Changing a minibinder against a Phytophthora DUF7587 protein

The target is a DUF7587 domain-containing protein from Phytophthora, or possibly one domain of it.

Target sequence: MPSTTSNLVAQFECTEDQVPERLYRVRYSGNQSLKARVKPAFKSEGDFKQAVEQHLTWCSCERTPFVSLFANKDHAGTWAQRLLEHGYHDVVLLEVDASRLGSLFCVRDLVNRQGVHTTLSERMYEDEFLVLRKIPRRSVLDKTVVSLDSVTEEETASYHSSDSEATRDGDTELSRSFCALHVDGHP

Starting binder: PKELVDAFMKAFKDAQERKGSEEELRELAKRFDELSAQLENALEKAESAEEKKALEDALKLGQPPNR

The two are predicted to dock like this:
């Protein structure tokens, strides 16, 4: 007989039409792992949904059987740049072939249609996918080391000075300085 | 918006370093929720394309700490 966990995974996983060709993940000095530290074990729909909700809770100390990926490369690139700007190192942007992943779940679908609750802004999870257990090494197509050489200048002056709600002109330089995806430098 | 992003990243670092008790972690989670709400409110009130872009980028956060 199929296990209860297997049945629940099949119930909630993406259909082929929902799966993007490429997904992205950032590795950095604070988290180098491509594997969840907890094996999947779901006894009910409630257990599955609770595990997703815990995964989406940013200050939870609870481990989950999921690993996050993002469909939007610019999303991942922005996060990588922010990590660098806040003192993290060994920042690497991974490009992943979604067809080589195991069971995959669309967070937006879980929240919008499957009854998963979250306090996150939709912009934070709109392109988030969860893979069950791990990202296999064979699914990683490319690695881009993100370094300070990809940053044109310290970002603090113009972005930091936007303390007010006043209108600003010519502030598009922040977007370009986040272009970690164009890095070709070495350590 | 820079101040809000910096506050958010400070909370992220505190959670990742596993500071404090379960009560302190719950308080950090509330702080994350408050900062996220403040970013959304600022985005809703933004008047220029530049402000909207910066706030939209601030809300494009990656994986939760320790995941």
């Amino acid at each position: 007989m199929p296990s209860t966990t297997s049945n629940l995974v099949a119930q909630f996983e993406c259909t082929e039409d929902q799966v993007p060709e490429r997904l992205y993940r950032v590795r950095y000095s604070g988290n180098q792992s491509l594997k969840a530290r907890v094996k999947p074990a779901f006894k009910s729909e409630g257990d599955f949904k609770q595990a997703v909700e815990q995964h989406l809770t940013w200050c939870s100390c609870e481990r989950t059987p999921f690993v996050s990926l993002f469909a939007n490369k610019d999303h991942a690139g922005t996060w990588a740049q922010r990590l660098l700007e806040h003192g993290y190192h060994d920042v690497v942007l991974l490009e992943v072939d979604a067809s080589r992943l195991g069971s995959l779940f669309c967070v937006r679908d879980l929240v919008n249609r499957q009854g998963v609750h979250t306090t996150l802004s939709e912009r934070m999870y709109e392109d988030e996918f969860l893979v069950l257990r791990k990202i296999p090494r064979r699914s990683v197509l490319d690695k881009t080391v993100v370094s300070l050489d990809s940053v044109t200048e310290e970002e603090t002056a113009s972005y930091h000075s936007s303390d007010s709600e006043a209108t600003r002109d010519g502030d598009t330089e922040l977007s370009r300085s986040f272009c970690a995806l164009h890095v070709d430098g070495h350590p | 918006p820079k101040e809000l992003v910096d506050a958010f990243m400070k909370a992220f670092k505190d959670a990742q370093e596993r500071k404090g008790s379960e009560e302190e972690l719950r308080e950090l989670a509330k702080r994350f929720d408050e900062l996220s709400a403040q970013l959304e409110n600022a985005l809703e009130k933004a008047e220029s394309a530049e402000e909207k872009k910066a706030l939209e980028d601030a809300l494009k956060l990656g994986q939760p700490p320790n995941r």

All structures and outcomes here, whether gains, losses or ties, are computed rather than measured.

What does D6F/A29G do to the starting binder? Asp6 in helix 1 hydrogen-bonds to target His86, and Ala29 in helix 2 grazes target Cys59.

Prediction: The variant ranks about the same, so the starting design stays. The binder shifts, Phe6 only brushes target His86, and Gly29 still grazes target Cys59. The lost hydrogen bond may be dispensable.

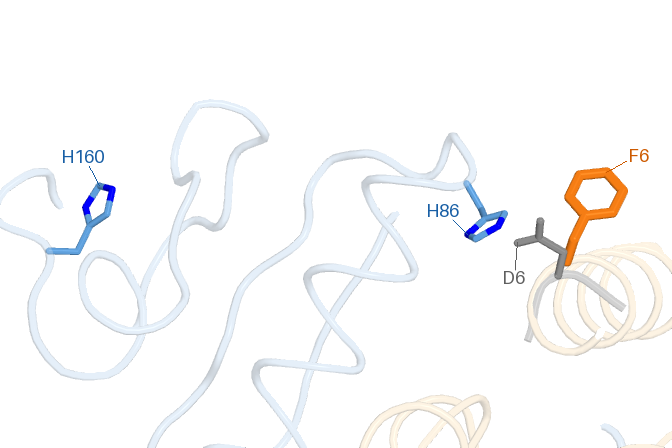
D6F near target His86 and His160, with the old side chain gray, the new one orange and target residues blue. Each close-up shows one of several predicted models, with close polar atoms joined by dashes; the description keeps to bonds found in a majority of the models.

How does N66H fare? Asn66, in the binder's terminal loop, lightly touches target Asn31.

Prediction: Predicted affinity holds roughly steady, and the change is dropped. His66 rests against target His55 and hydrogen-bonds to its backbone, but the pose shifts and binder Arg67 loses its packing there, perhaps cancelling the benefit.

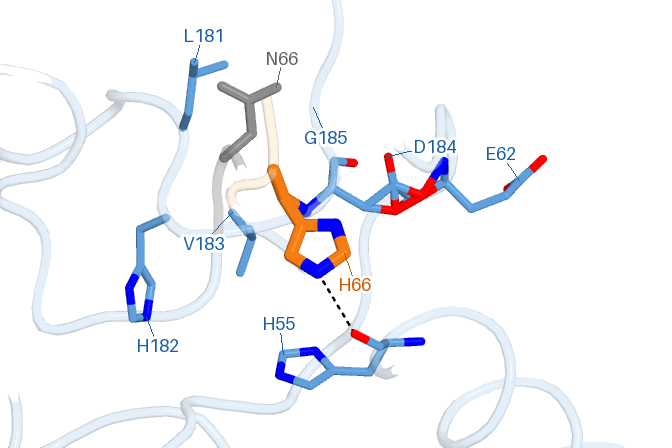
N66H with nearby target residues, including His55 and Glu62.

What about L61I? Leu61, in the same loop, sits against target Trp58, Trp79, Arg82 and Met124, and its backbone hydrogen-bonds to target His75.

Prediction: The modelled interface improves, making this the best design so far. Ile61 keeps the backbone bond and the packing with target Trp79 and Met124, while binder Lys60 gains a salt bridge to target Asp74. Isoleucine branches closer to the backbone, which may settle the loop favorably.

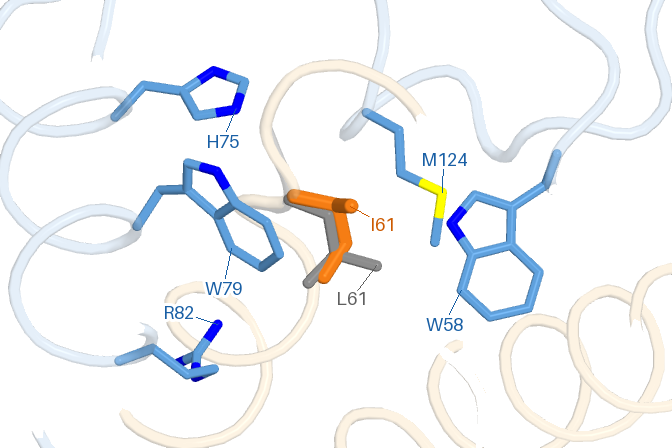
L61I among target Trp58, His75, Trp79, Arg82 and Met124.

With Ile61 in place, what does K60Y do? Loop residue Lys60 pairs with target Asp74 and lies against target His75 and Thr78.

Prediction: Predicted affinity falls, so Lys60 stays. Tyr60 contacts the same residues and hydrogen-bonds to target Asn72, but this apparently cannot replace the salt bridge.

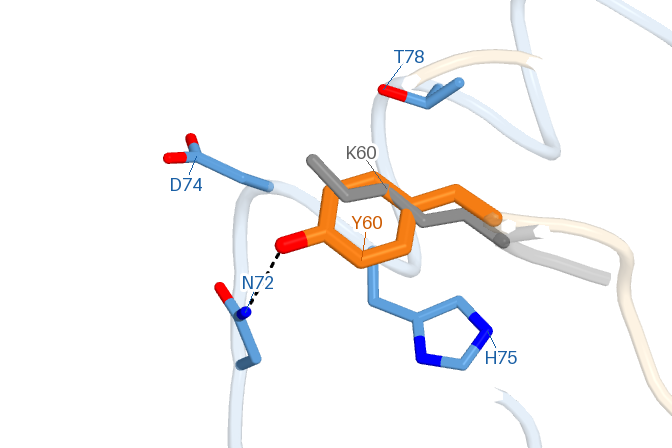
K60Y beside target Asn72, Asp74, His75 and Thr78.

What happens with A29V/F32M in helix 2? Ala29 skims target Trp58 and Cys59, while Phe32 leans on that tryptophan.

Prediction: Predicted affinity rises, and both changes carry forward. Val29 fits against target Thr57, Trp58 and Cys59, Met32 keeps the tryptophan contact, and binder Asp33 gains a hydrogen bond to that ring. Either valine's bulk or methionine's flexibility could be responsible.

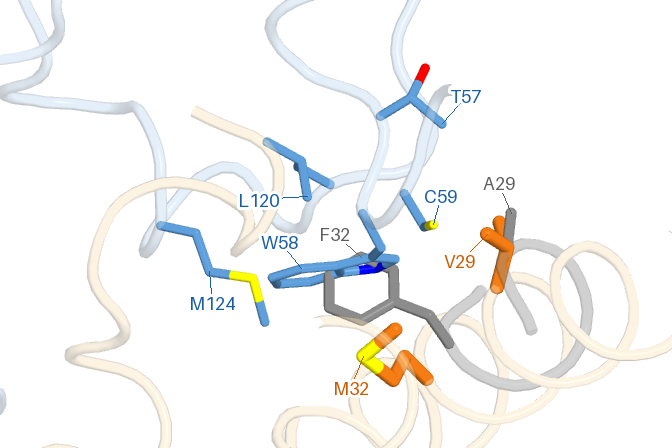
A29V/F32M with target Thr57, Trp58, Cys59, Leu120 and Met124.

How does A15Y/G62I compare? Ala15 in helix 1 contacts target Cys59, and loop residue Gly62 brushes target Trp58, Phe70, His75 and Trp79.

Prediction: The variant ranks far worse and is set aside. In a shifted pose, Tyr15 only grazes target Ser60 and Cys61, while Ile62 meets target Met124. One or both positions may lack room for a large side chain.

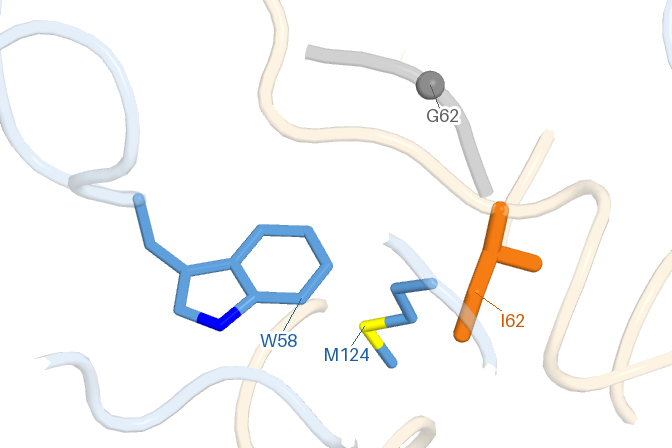
G62I near target Trp58 and Met124, with the old binder overlaid on the new pose.

What does R67K do at the binder's tip? Arg67 lies against target His55, and its backbone hydrogen-bonds to target Asn31.

Prediction: The change is expected to enhance affinity and joins the best design so far. Lys67 stays against target His55 and hydrogen-bonds to the backbones of target Gln54 and Thr57, while its own backbone bonds to target Arg25. Its compact amine may fit among these carbonyls better than arginine's broad head.

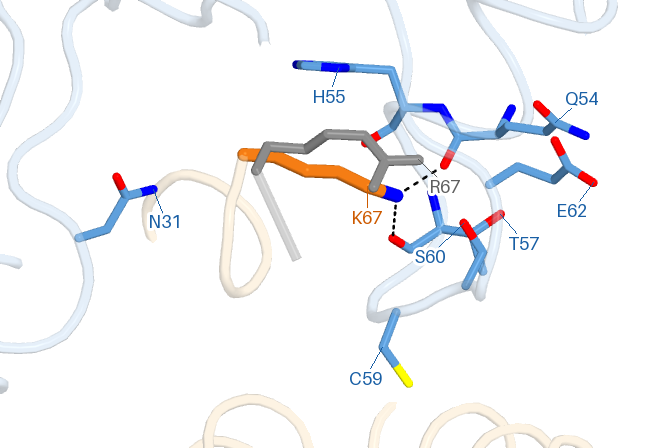
R67K with surrounding target residues, including Asn31, Gln54, His55 and Thr57.

What about E22F? Glu22, in helix 2, has no lasting contact with the target.

Prediction: Predicted affinity decreases, and Glu22 remains. Phe22 reaches target Cys61, so the contacts do not explain the loss. The ring may be too exposed to water.

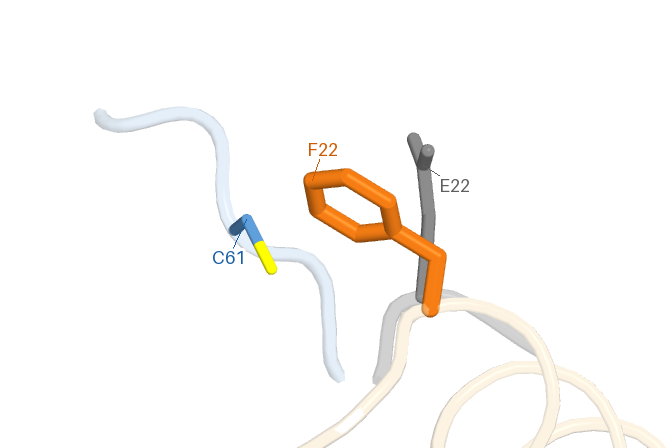
E22F beside target Cys61.

What follows from the reversal V29A? Val29 in helix 2 touches target Thr57, Trp58 and Cys59.

Prediction: The ranking is about level, and Val29 stays. Ala29 retains only target Cys59, while the pose shifts and binder Phe12 and Leu28 gain packing. This suggests that Met32 supplies most of the earlier paired gain.

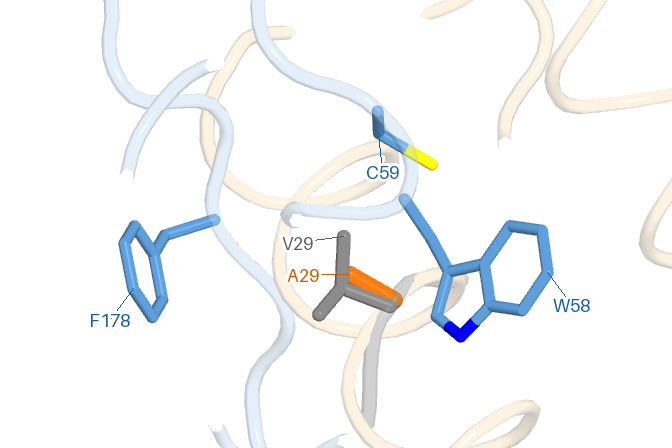
V29A near target Trp58, Cys59 and Phe178, with the old binder overlaid on the new pose.

How does helix 1 respond to K13P? Lys13 makes only glancing contact with target His86 and Tyr88.

Prediction: The variant ranks far worse and is discarded. The binder cannot be placed reliably, probably because proline, lacking a backbone amide hydrogen, disrupts the helix.

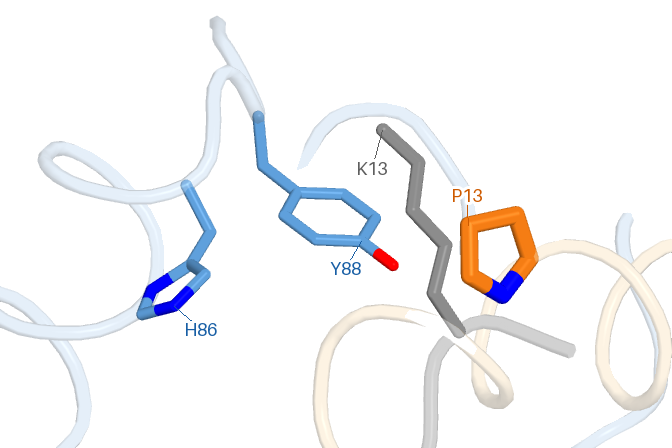
K13P near target His86 and Tyr88.

What does M32Q/I61D do? Met32 in helix 2 and Ile61 in the loop both contact target Trp58, and Ile61 also meets target His75, Trp79 and Met124.

Prediction: Predicted affinity falls steeply, and neither change is kept. No dependable pose emerges. Burying polar groups against tryptophans is probably costly, though the two effects cannot be separated.

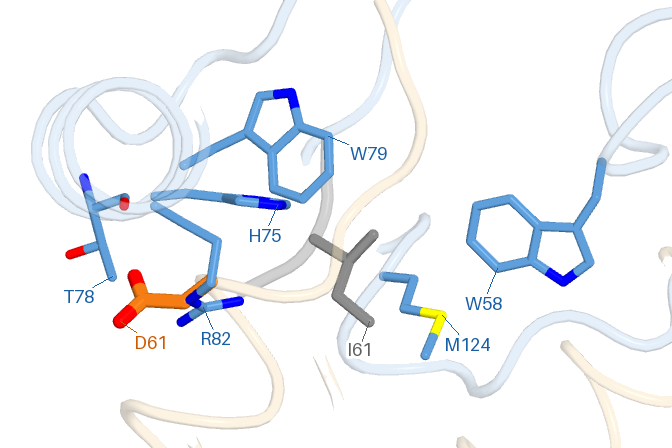
I61D overlaid on the earlier design's pose, with target residues including Trp58, Trp79 and Met124.

What about E40K in helix 2? Glu40 hydrogen-bonds to target Ser121 and forms a salt bridge with target Arg123.

Prediction: The modelled interface deteriorates sharply, so Glu40 stays. Lys40 loses both interactions and merely skims the serine. A positive charge likely suits this spot poorly, given the neighboring arginine.

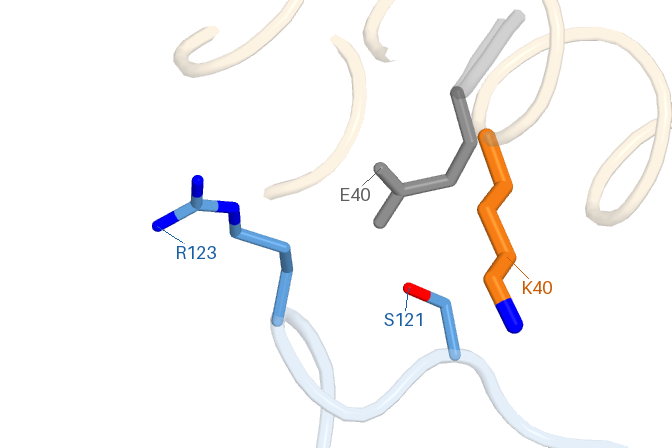
E40K beside target Ser121 and Arg123.

How does M9S fare? Met9 in helix 1 nestles against target Trp79, Arg82 and His86.

Prediction: The change is expected to reduce affinity greatly and is dropped. Ser9 scarcely reaches target Arg82 and His86, the pose shifts, and binder Val5 and Asp6 lose contacts. Serine seems too short and polar to fill the space.

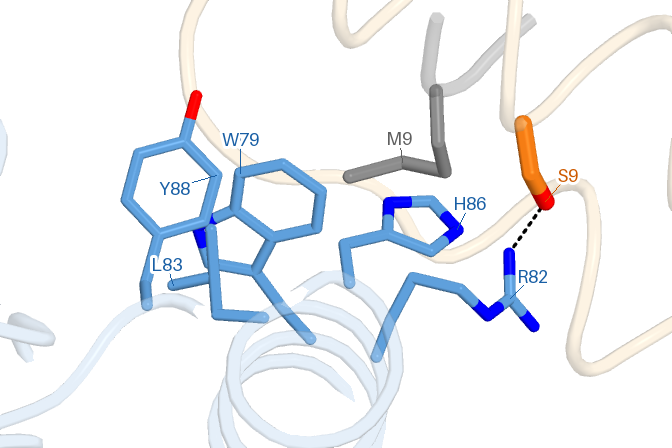
M9S among target Trp79, Arg82, Leu83, His86 and Tyr88.

What happens with P65I? Pro65, in the terminal loop, rests on target Trp58.

Prediction: The variant ranks worse, leaving Pro65 in place. Ile65 adds a backbone hydrogen bond with target Trp58 and packing with target Cys59, but binder Lys67 loses its bond to target Gln54. Proline's rigidity may help position the tail.

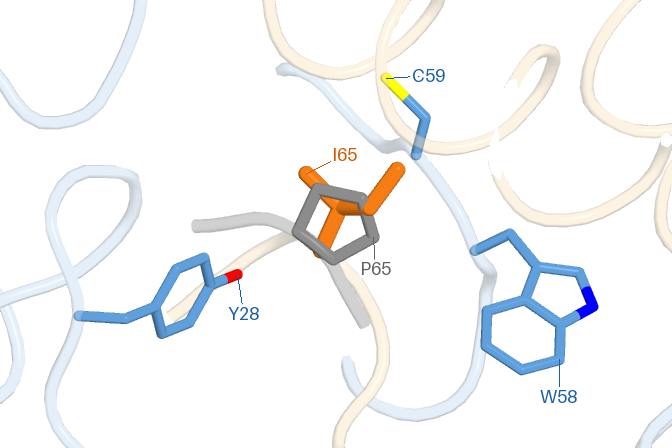
P65I near target Tyr28, Trp58 and Cys59.

What does V5A/M32Q bring? Val5 in helix 1 contacts target Arg82, and Met32 in helix 2 contacts target Trp58.

Prediction: Predicted affinity decreases greatly, and both changes are rejected. The pose shifts and Ala5 has no steady contact. Gln32 touches target Leu120 and hydrogen-bonds to target Trp58, but binder Asp33 loses its own bond to that ring. Reduced hydrophobic contact at either position could be the cause.

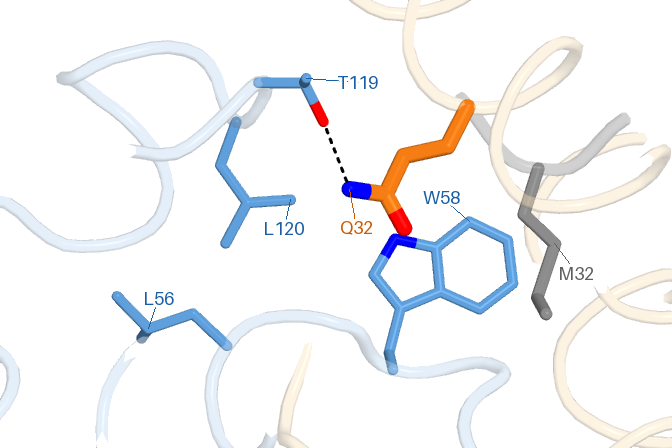
M32Q with target Leu56, Trp58, Thr119 and Leu120.

How does F12L compare? Phe12 in helix 1 sits against target Trp79 and Tyr88.

Prediction: The modelled interface deteriorates badly, so Phe12 remains. Leu12 contacts target Trp58 and Trp79 but not Tyr88, and binder Gln16 loses packing with target Tyr28. This aromatic patch appears to prefer a broad, flat ring.

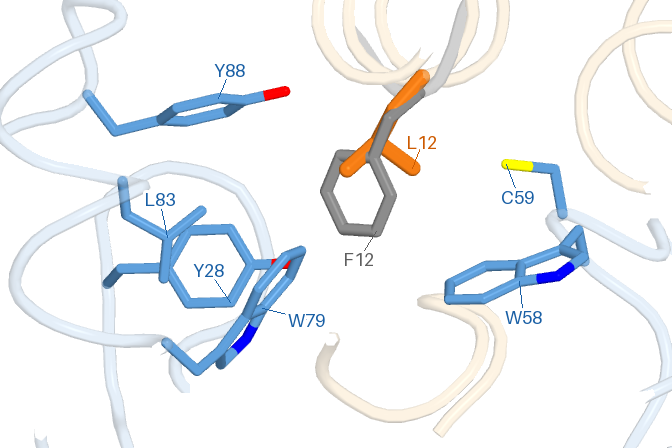
F12L among target residues including Tyr28, Trp58, Trp79 and Tyr88.

What about A58L in helix 3? The backbone of Ala58 hydrogen-bonds to target Arg82.

Prediction: The variant ranks far worse and is not kept. Leu58 loses that bond, the binder shifts, and its Lys60 no longer pairs with target Asp74. The larger side chain may prevent a close approach.

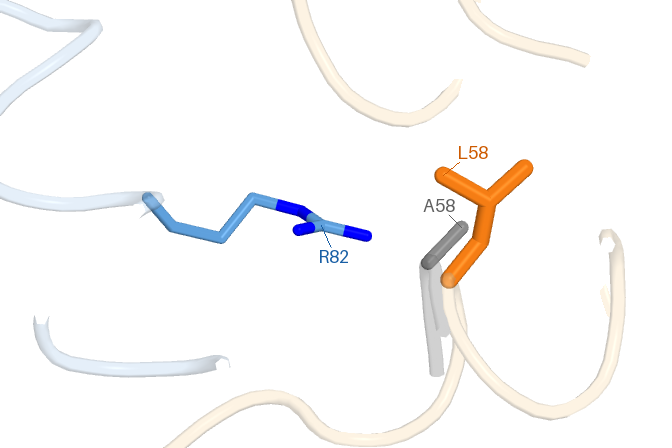
A58L beside target Arg82.

The best design overall carries A29V/F32M/L61I/R67K. It ranks far better than the start, and its interface is predicted with confidence.

Final sequence: PKELVDAFMKAFKDAQERKGSEEELRELVKRMDELSAQLENALEKAESAEEKKALEDALKIGQPPNK

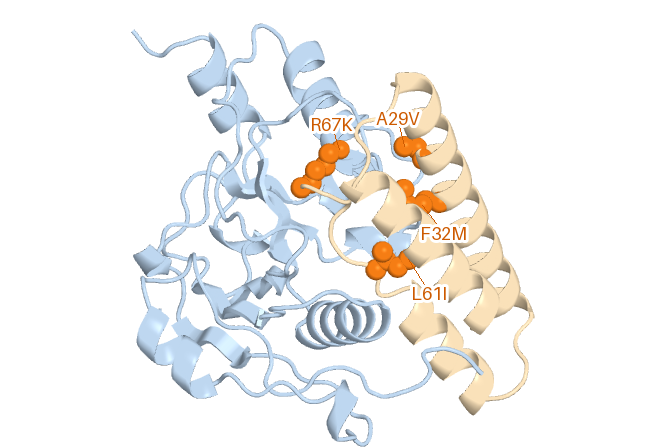
The final complex, with the target pale blue, the binder pale orange and the side chains changed by A29V/F32M/L61I/R67K as orange spheres.

The predictions favor well-fitted hydrophobic side chains around target Trp58 and Trp79: a long Met9, an aromatic Phe12, a branched Ile61 and probably a flexible Met32. Binder position 29 accepts alanine or valine. Around this core, they favor matched charges, with binder Glu40 facing target Arg123 and binder Lys60 facing target Asp74. The binder's tail does best with a rigid Pro65 and with Lys67 reaching the target backbone.

The predictions disfavor proline at binder position 13, a positive charge at 40, phenylalanine at 22 and added bulk at 58. With less certainty, because the changes come in pairs, they also argue against enlarging 15 or 62, shrinking 5, and making 32 or 61 polar.